The target is an HTH hxlR-type domain-containing protein from Polaribacter.

Target sequence: MDPNSLQTKSVKPHRSCAIAESIRVLGDKWSLLIMRDVILYKKCRFKEFKGSREKIATNILASRLKFLLEEGLLRKLDPTGTKKSTRYIATSAGLLVLPIIMEMYMFSINTVDKTALDTAQTLVREKFSVDRHLFEENRKAAYLDFVEELSELILT

Starting minibinder: MLSKEQKISMTEDELLFLAMQYEDYEKNKDDDDYDDEEDKKFYEKIFKKIKEKMEELKKILKE

The predicted pose of the binder on its target:
């Protein structure tokens, strides 16, 4: 055995419970909040994630971004590119988190007094009740448009 | 084929999320980390997109 290869091996559960696997990947609150910020707020840089209202610690943010890259939910837009800061974007697998985030949002706003909802929460609740699938597809399309525009700016 | 109502709803959704992005910028713009020329250009682009989506909504409403 090569002593210079002292990496911790990733251990996958032997059981095939899909919920448990989802919890392994998404069950940390910072992973979900980062994916929210990526998809809905179109944040792509380390400093933008630091600016979230939840105030994630720098070392935790660094490890969470590394984890999301390793799990294939994020990728780097320009892994070999310029001297500019790294851009993290959602992969196709990462975009599957969007419906999960929306259900968490709806859970929260459905457990509070309706008079406590702000204007944005009220509008999302209404739109989601009318056609959740269309709302989510529109958010996905808007994100993909953003990635295309960002790619044109950074890579050309 | 998207109905007029669906087009209106999609445009409203875009305006909502563009406004959320702009509000987030407003809260952070005086932070030293946000002094970058790239940040300024990015958020100017958001404002431009808000204006474009408002014009798009006007066209749909007139049809």
């Amino acid at each position: 055995m090569d002593p210079n290869s002292l990496q911790t091996k990733s251990v996958k559960p032997h059981r095939s419970c899909a919920i448990a696997e989802s919890i392994r990947v998404l069950g940390d609150k910072w992973s979900l909040l980062i994916m929210r910020d990526v998809i809905l707020y179109k944040k792509c840089r380390f400093k933008e994630f630091k600016g979230s209202r939840e105030k994630i610690a720098t070392n935790i943010l660094a490890s969470r971004l590394k984890f999301l890259l390793e799990e294939g939910l994020l990728r780097k837009l320009d892994p070999t590119g310029t001297k500019k800061s790294t851009r993290y974007i959602a992969t196709s697998a990462g975009l599957l988190v969007l419906p999960i985030i929306m259900e968490m949002y709806m859970f929260s706003i459905n457990t509070v007094d309706k008079t406590a909802l702000d204007t944005a929460q009220t509008l999302v609740r209404e739109k989601f009740s009318v056609d959740r699938h269309l709302f989510e597809e529109n958010r996905k399309a808007a994100y993909l448009d953003f990635v295309e525009e960002l790619s044109e700016l950074i890579l050309t | 084929m998207l109905s007029k109502e669906q087009k209106i709803s999609m445009t409203e959704d875009e305006l909502l999320f563009l406004a959320m992005q702009y509000e987030d910028y407003e809260k952070n713009k005086d932070d030293d980390d946000y002094d970058d020329e790239e940040d300024k250009k990015f958020y100017e682009k958001i404002f431009k997109k808000i204006k474009e989506k408002m014009e798009e909504l006007k066209k749909i409403l007139k049809e």

All structures and binding effects here are computed predictions, not measurements.

What happens with glutamate in place of Asp39, a residue in the binder's second helix that forms salt bridges with the target's Arg45 and Lys47?

Prediction: The mutation is expected to reduce affinity, and no reliable pose emerges. The charge is unchanged, so the extra length may be the problem. The starting design remains the baseline.

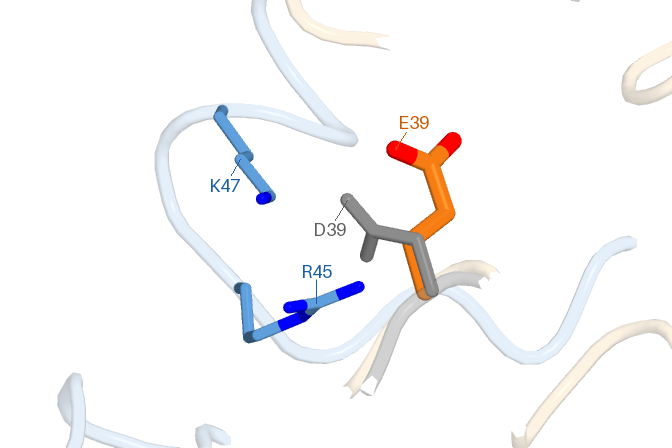
Glutamate (new, orange) in place of Asp39 (old, gray), overlaid on the earlier pose beside the target's Arg45 and Lys47 (blue). The close-ups each come from a single predicted structure, whose polar contacts are dashed; the text counts only contacts that most of the models share.

What about lysine in place of Glu14, phenylalanine in place of Asn28, and asparagine in place of both Glu38 and Phe42? The glutamates pair with the target's Arg139 and Arg87, respectively, while Asn28 grazes its Gly51 and Phe42 its Phe146.

Prediction: The calculation disfavors this mutant and cannot place it with confidence. Removing acids that face arginines could contribute.

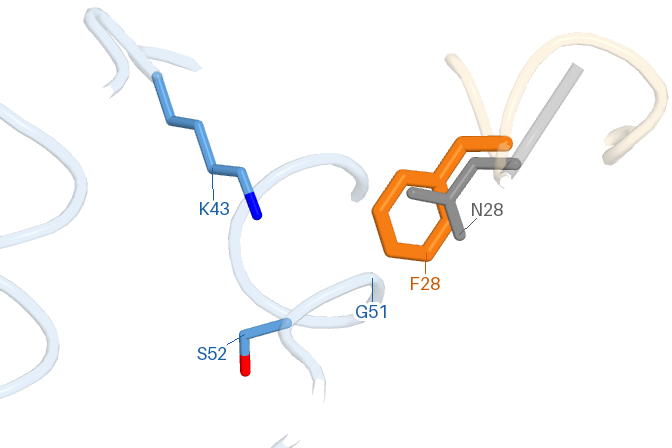
Phenylalanine in place of Asn28, overlaid on the earlier pose near the target's Lys43, Gly51 and Ser52.

How does the binder fare with lysine in place of Gln21, which rests against the target's Tyr41 and Lys42 from the first helix?

Prediction: Binding is predicted to weaken, and the pose becomes uncertain. A positive charge probably sits poorly beside the target's Lys42 and Lys43.

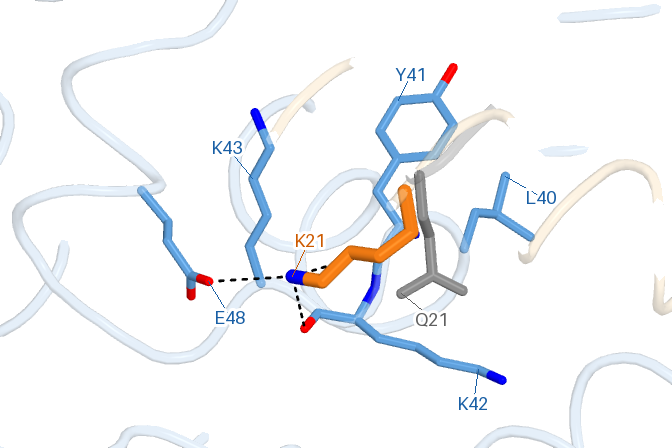
Lysine in place of Gln21, with the target's Leu40, Tyr41, Lys42 and Lys43.

What does threonine do in place of Asp13? This first-helix aspartate lies against the target's Phe135 and Lys127, forming a salt bridge with the lysine.

Prediction: This mutation is predicted to strengthen binding and joins the baseline. Thr13 gives up the salt bridge and packs against the target's Phe135 and Asn138, while the binder's Gln6 and Met10 settle onto target Leu134. A small, uncharged side chain with a methyl group probably suits the aromatic neighbor better.

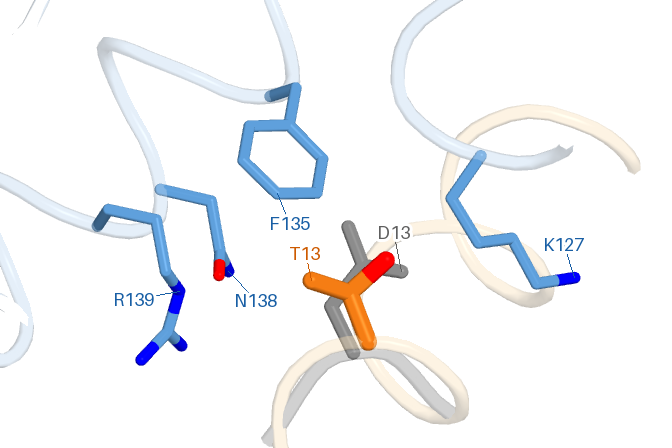
Threonine in place of Asp13, among the target's Lys127, Phe135, Asn138 and Arg139.

What follows from tryptophan in place of both Phe17 and Tyr34, valine in place of Phe42, and leucine in place of Lys49? On the target, Phe17 nestles against Leu40, Phe135 and Arg139, the loop's Tyr34 touches Lys47 and Glu48, Phe42 skims Phe146, and Lys49 pairs with Glu149.

Prediction: A large loss is predicted, with no dependable pose. Tryptophan may overfill the space around Phe17, though any of these mutations could be responsible.

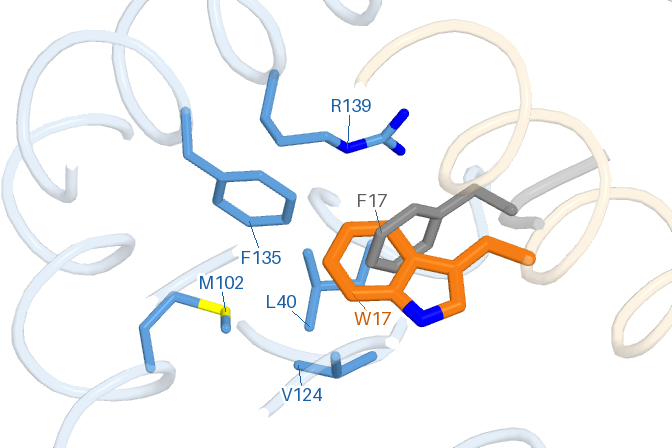
Tryptophan in place of Phe17, surrounded by the target's Leu40, Val124, Phe135 and Arg139.

How about aspartate in place of Glu14, histidine in place of Gln21, tryptophan in place of Tyr34, and threonine in place of Ile46? Glu14 pairs with target Arg139, Gln21 meets target Tyr41 and Lys42, Tyr34 meets target Lys47 and Glu48, and Ile46 has no lasting partner.

Prediction: Expected affinity is essentially unchanged, so the baseline stays. Asp14 keeps the salt bridge and adds a hydrogen bond to target Asn138, while His21 and Trp34 retain only the target's Lys42 and Glu48, respectively. Small gains and losses may cancel.

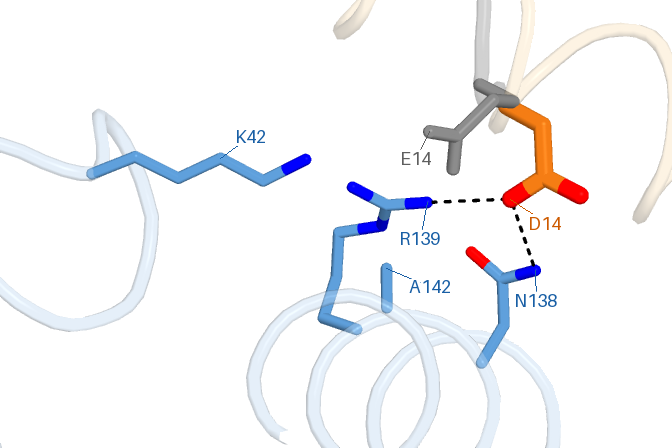
Aspartate in place of Glu14, beside the target's Asn138 and Arg139.

What comes of arginine in place of Glu12, aspartate in place of Glu38, glycine in place of Asp39, and valine in place of Lys45? The acids pair with target residues: Glu12 with Lys127, Glu38 with Arg87, and Asp39 with Arg45 and Lys47. Lys45 makes no consistent contact.

Prediction: The mutant is predicted to destabilize the complex. Arg12 disengages, Asp38 switches to target Lys83, and Gly39 and Val45 only brush the surface. Lost charge pairing is a plausible cause.

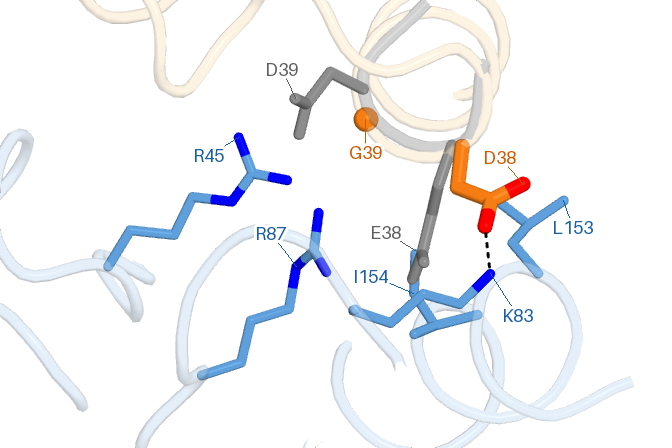
Aspartate in place of Glu38 and glycine in place of Asp39, with the old binder overlaid on the new pose near the target's Arg45, Lys83 and Arg87.

What if the binder has isoleucine in place of Leu2, tryptophan in place of Gln6, asparagine in place of Phe17, and glutamine in place of Tyr34? Leu2 grazes target Leu134 and Gln6 rests on it. Phe17 sits against the target's Leu40, Phe135 and Arg139, and Tyr34 against its Lys47 and Glu48.

Prediction: Affinity is expected to fall sharply, and the model finds no convincing pose. Small, polar asparagine seems a poor substitute for a ring in a largely hydrophobic site, although it is not tested alone.

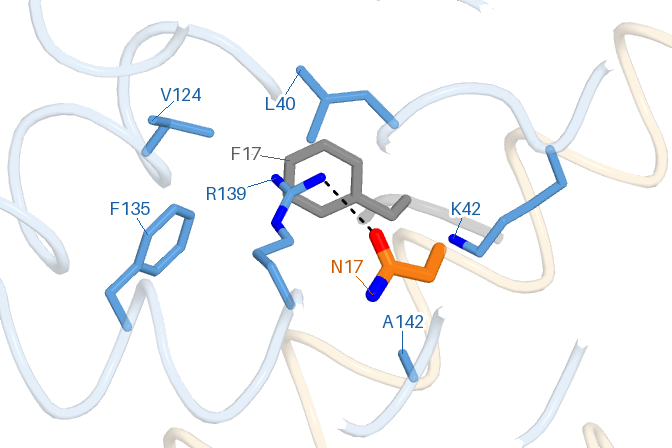
Asparagine in place of Phe17, with the target's Leu40, Val124, Phe135 and Arg139.

What is the effect of tyrosine in place of Asp32, proline in place of Glu37, tryptophan in place of Lys45, and tyrosine in place of Lys49? Asp32 is in the loop and the rest are in the second helix. Only Lys49 has a steady partner, target Glu149.

Prediction: The calculation strongly favors this mutant, which becomes the baseline. The pose shifts, and Trp45 lies across the target's Phe146, Glu149, Leu150 and Leu153. Tyr49 packs against the target's Phe146 and Glu149 and hydrogen-bonds to its Asp145. Tyr32 hydrogen-bonds to target Glu48, while Pro37 stays clear. The binder's Gln21 and Tyr25 also gain hydrogen bonds to the target backbone. Covering a hydrophobic helix face with rings is a likely benefit, but no single mutation can take the credit.

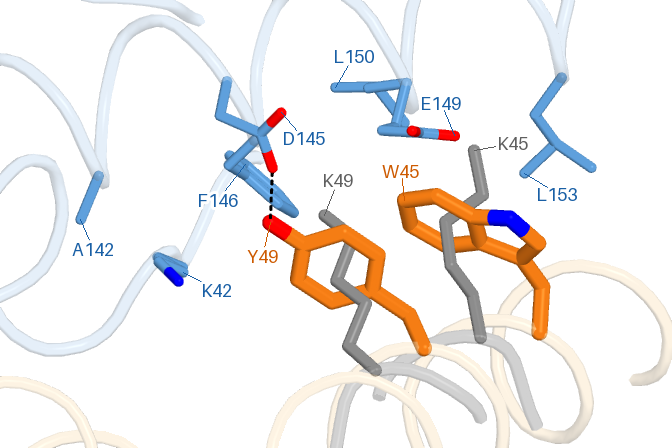
Tryptophan in place of Lys45 and tyrosine in place of Lys49, with the old binder overlaid on the new pose beside the target's Asp145, Phe146, Glu149, Leu150 and Leu153.

What about arginine in place of Glu12, lysine in place of Glu14, methionine in place of Gln21, and aspartate in place of Glu38? On the target, Glu12 pairs with Lys127, Glu14 now only skims the area around Arg139, Gln21 hydrogen-bonds to Leu40 and Lys42, and Glu38 engages Lys83, Lys84 and Arg87.

Prediction: No clear change in binding is predicted, and the baseline is kept. Arg12 loses contact, Lys14 leans on target Asn138, and Met21 forfeits the hydrogen bonds. Asp38 may compensate, pairing with the target's Arg45 and Arg87 and hydrogen-bonding to its Ser85.

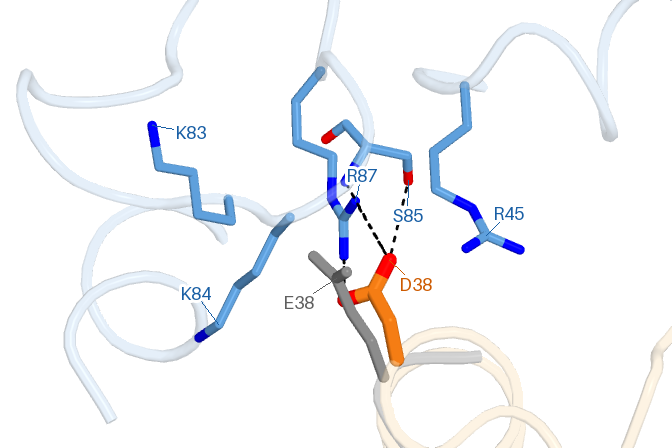
Aspartate in place of Glu38, among the target's Arg45, Lys84, Ser85 and Arg87.

What does glycine do in place of Met20, which lies against target Tyr41 from the first helix?

Prediction: The result is a predicted loss. Gly20 hardly reaches the tyrosine, and the binder's Leu16 and Phe17 slip off target Val124. Glycine removes packing surface and may also loosen the helix.

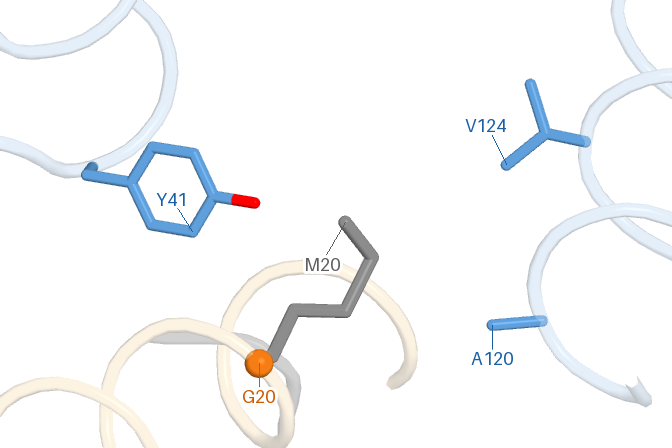
Glycine in place of Met20, near the target's Tyr41, Ala120 and Val124.

How does the complex respond to glutamate in place of both Gln21 and Lys41, serine in place of Tyr32, and glutamine in place of Trp45? Gln21 hydrogen-bonds to the target's Leu40 and Lys42, Tyr32 to its Glu48, and Lys41 to its Thr156 backbone. Trp45 covers the target patch around Leu150.

Prediction: Binding is predicted to weaken greatly, leaving no trustworthy pose. Losing the tryptophan's broad surface may matter, as may glutamate's inability to donate a side-chain hydrogen bond.

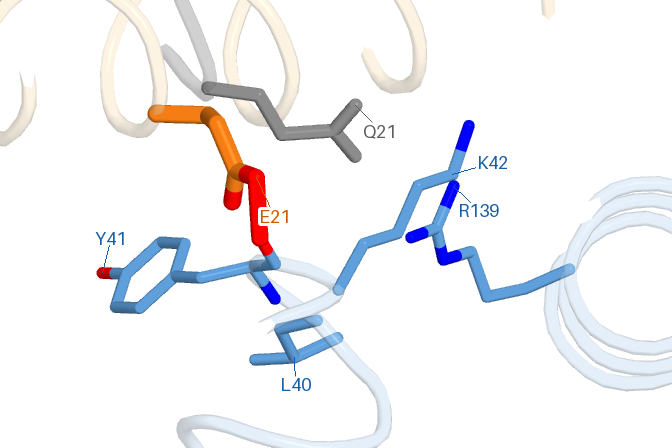
Glutamate in place of Gln21, with the target's Leu40, Tyr41, Lys42 and Arg139.

What happens with leucine in place of Met10, threonine in place of Tyr25, asparagine in place of Asp39, and tyrosine in place of Phe42? On the target, Met10 touches Leu134 and Asn138, Tyr25 hydrogen-bonds to the Lys42 backbone, Asp39 pairs with Arg45 and Lys47, and Phe42 sits against Cys44, Arg45, Glu48 and Leu150.

Prediction: This combination is disfavored by the calculation. Leu10 and Tyr42 preserve the packing, and Tyr42 adds a hydrogen bond to target Glu48 as the binder's Tyr32 loses its own. Thr25 falls out of contact, and Asn39 trades its salt bridges for a hydrogen bond to target Arg45. These losses probably outweigh the addition.

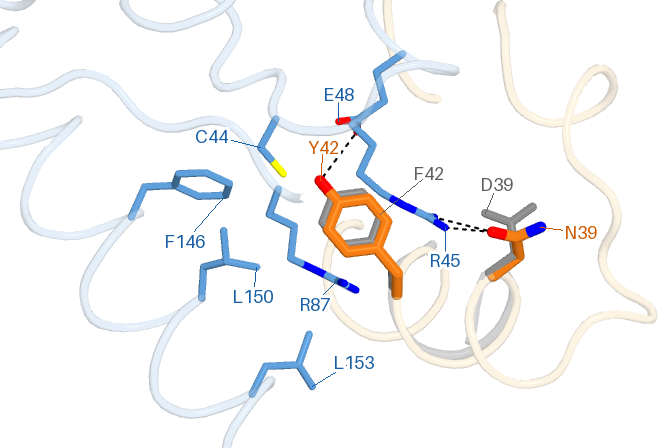
Tyrosine in place of Phe42 and asparagine in place of Asp39, near the target's Cys44, Arg45, Glu48 and Leu150.

And arginine in place of Met10 alone, where the first helix meets the target's Leu134 and Asn138?

Prediction: Predicted affinity holds about level, and the baseline stands. Arg10 keeps contact with target Asn138, while the binder's Leu2 takes up target Leu134. This position appears tolerant.

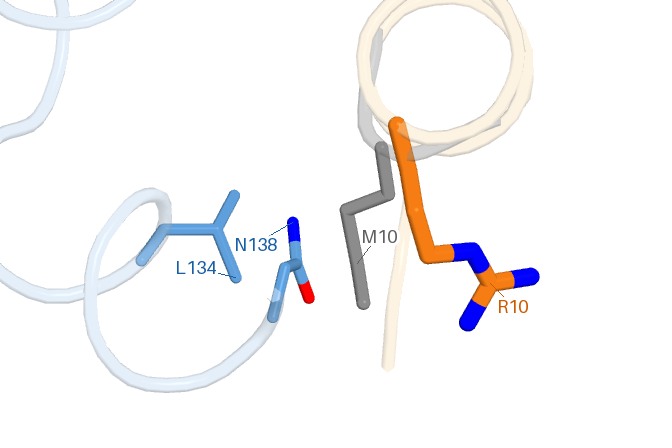
Arginine in place of Met10, beside the target's Leu134 and Asn138.

What follows from proline in place of Glu12, arginine in place of Asp24, aspartate in place of Glu38, and leucine in place of Lys53? The original residues form salt bridges with the target's Lys127, Lys43, Arg87 and Asp145, respectively.

Prediction: The mutant is predicted to destabilize the complex severely, and its pose is unresolved. Proline may disrupt the first helix, Arg24 would face a positive patch, and Leu53 cannot pair with an acid.

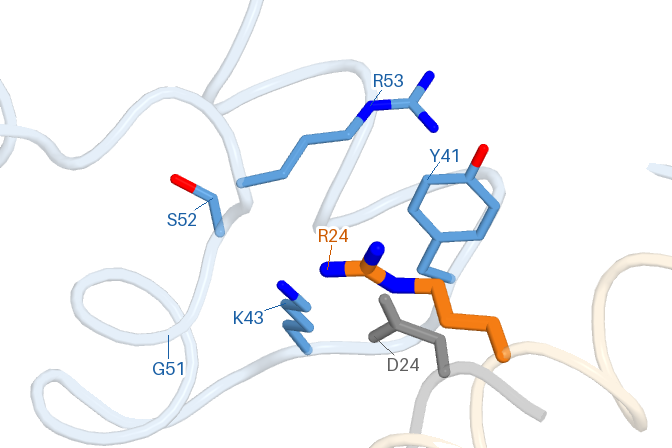
Arginine in place of Asp24, near the target's Tyr41, Lys43 and Arg53.

What does phenylalanine do in place of Lys53, the second-helix partner of target Asp145?

Prediction: A large drop in affinity is expected. Phe53 finds no stable contact, and the binder's Gln21 and Tyr25 lose their hydrogen bonds to the target backbone. The salt bridge may help hold the whole binder in position.

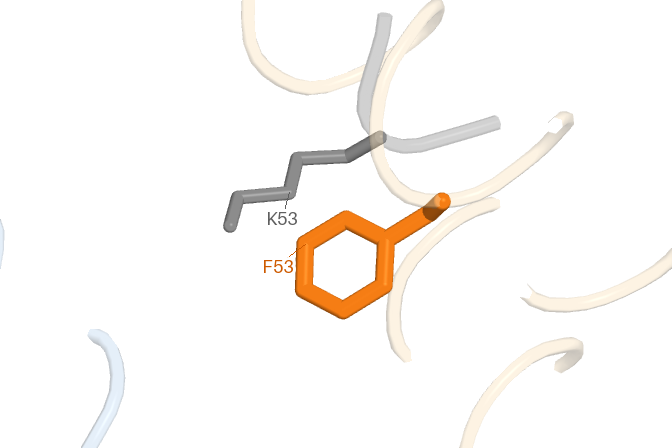
Phenylalanine in place of Lys53, with the old binder overlaid on the new pose.

What about glutamate in place of Asp33, a loop residue that only grazes target Lys47?

Prediction: The mutation is predicted to weaken binding. Glu33 grazes the same lysine, yet the binder's Gln21, Tyr32 and Lys41 lose hydrogen bonds to the target. The local contacts do not explain why.

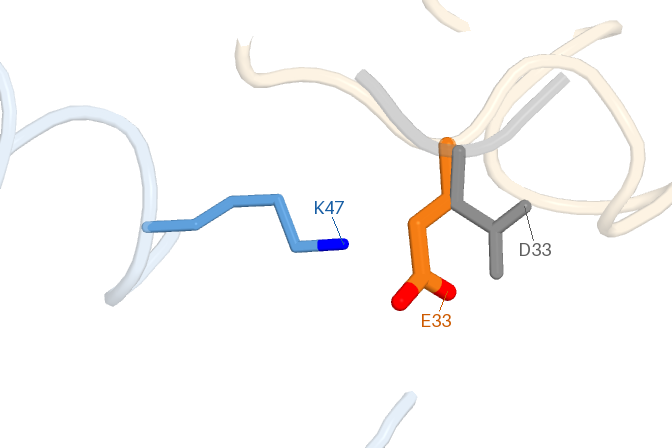
Glutamate in place of Asp33, beside the target's Lys47.

The best design carries Thr13, Tyr32, Pro37, Trp45 and Tyr49. It has a confidently modelled interface and is predicted to bind far more strongly than the start.

Final minibinder: MLSKEQKISMTETELLFLAMQYEDYEKNKDDYDYDDPEDKKFYEWIFKYIKEKMEELKKILKE

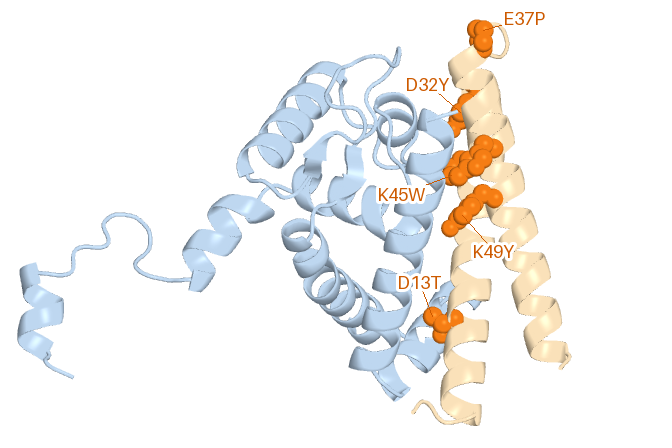
The final complex, with the target pale blue, the binder pale orange and the changed side chains as orange spheres.

For this target, the predictions favor hydrophobic packing from both binder helices. The first helix does best with threonine at 13 against target Phe135, phenylalanine at 17 among the target's Leu40, Val124 and Phe135, and methionine at 20 on target Tyr41. The second presents aromatic rings at 42, 45 and 49 to the target surface around Phe146, Leu150 and Leu153, though Trp45 and Tyr49 are supported only as part of a group.

Around that core, the calculations favor aspartate at binder position 39 for the target's Arg45 and Lys47, an acid at 38 for its Arg87, and lysine at 53 for its Asp145. The binder's Gln21, Tyr25 and Tyr32 supply hydrogen bonds, while position 10 allows some variety. The predictions argue against lysine at 21, glycine at 20, phenylalanine at 53, and lengthening the aspartates at 33 or 39. Replacing Phe17 or reversing the charge of Asp24 also looks risky, although those mutations appear only in combinations.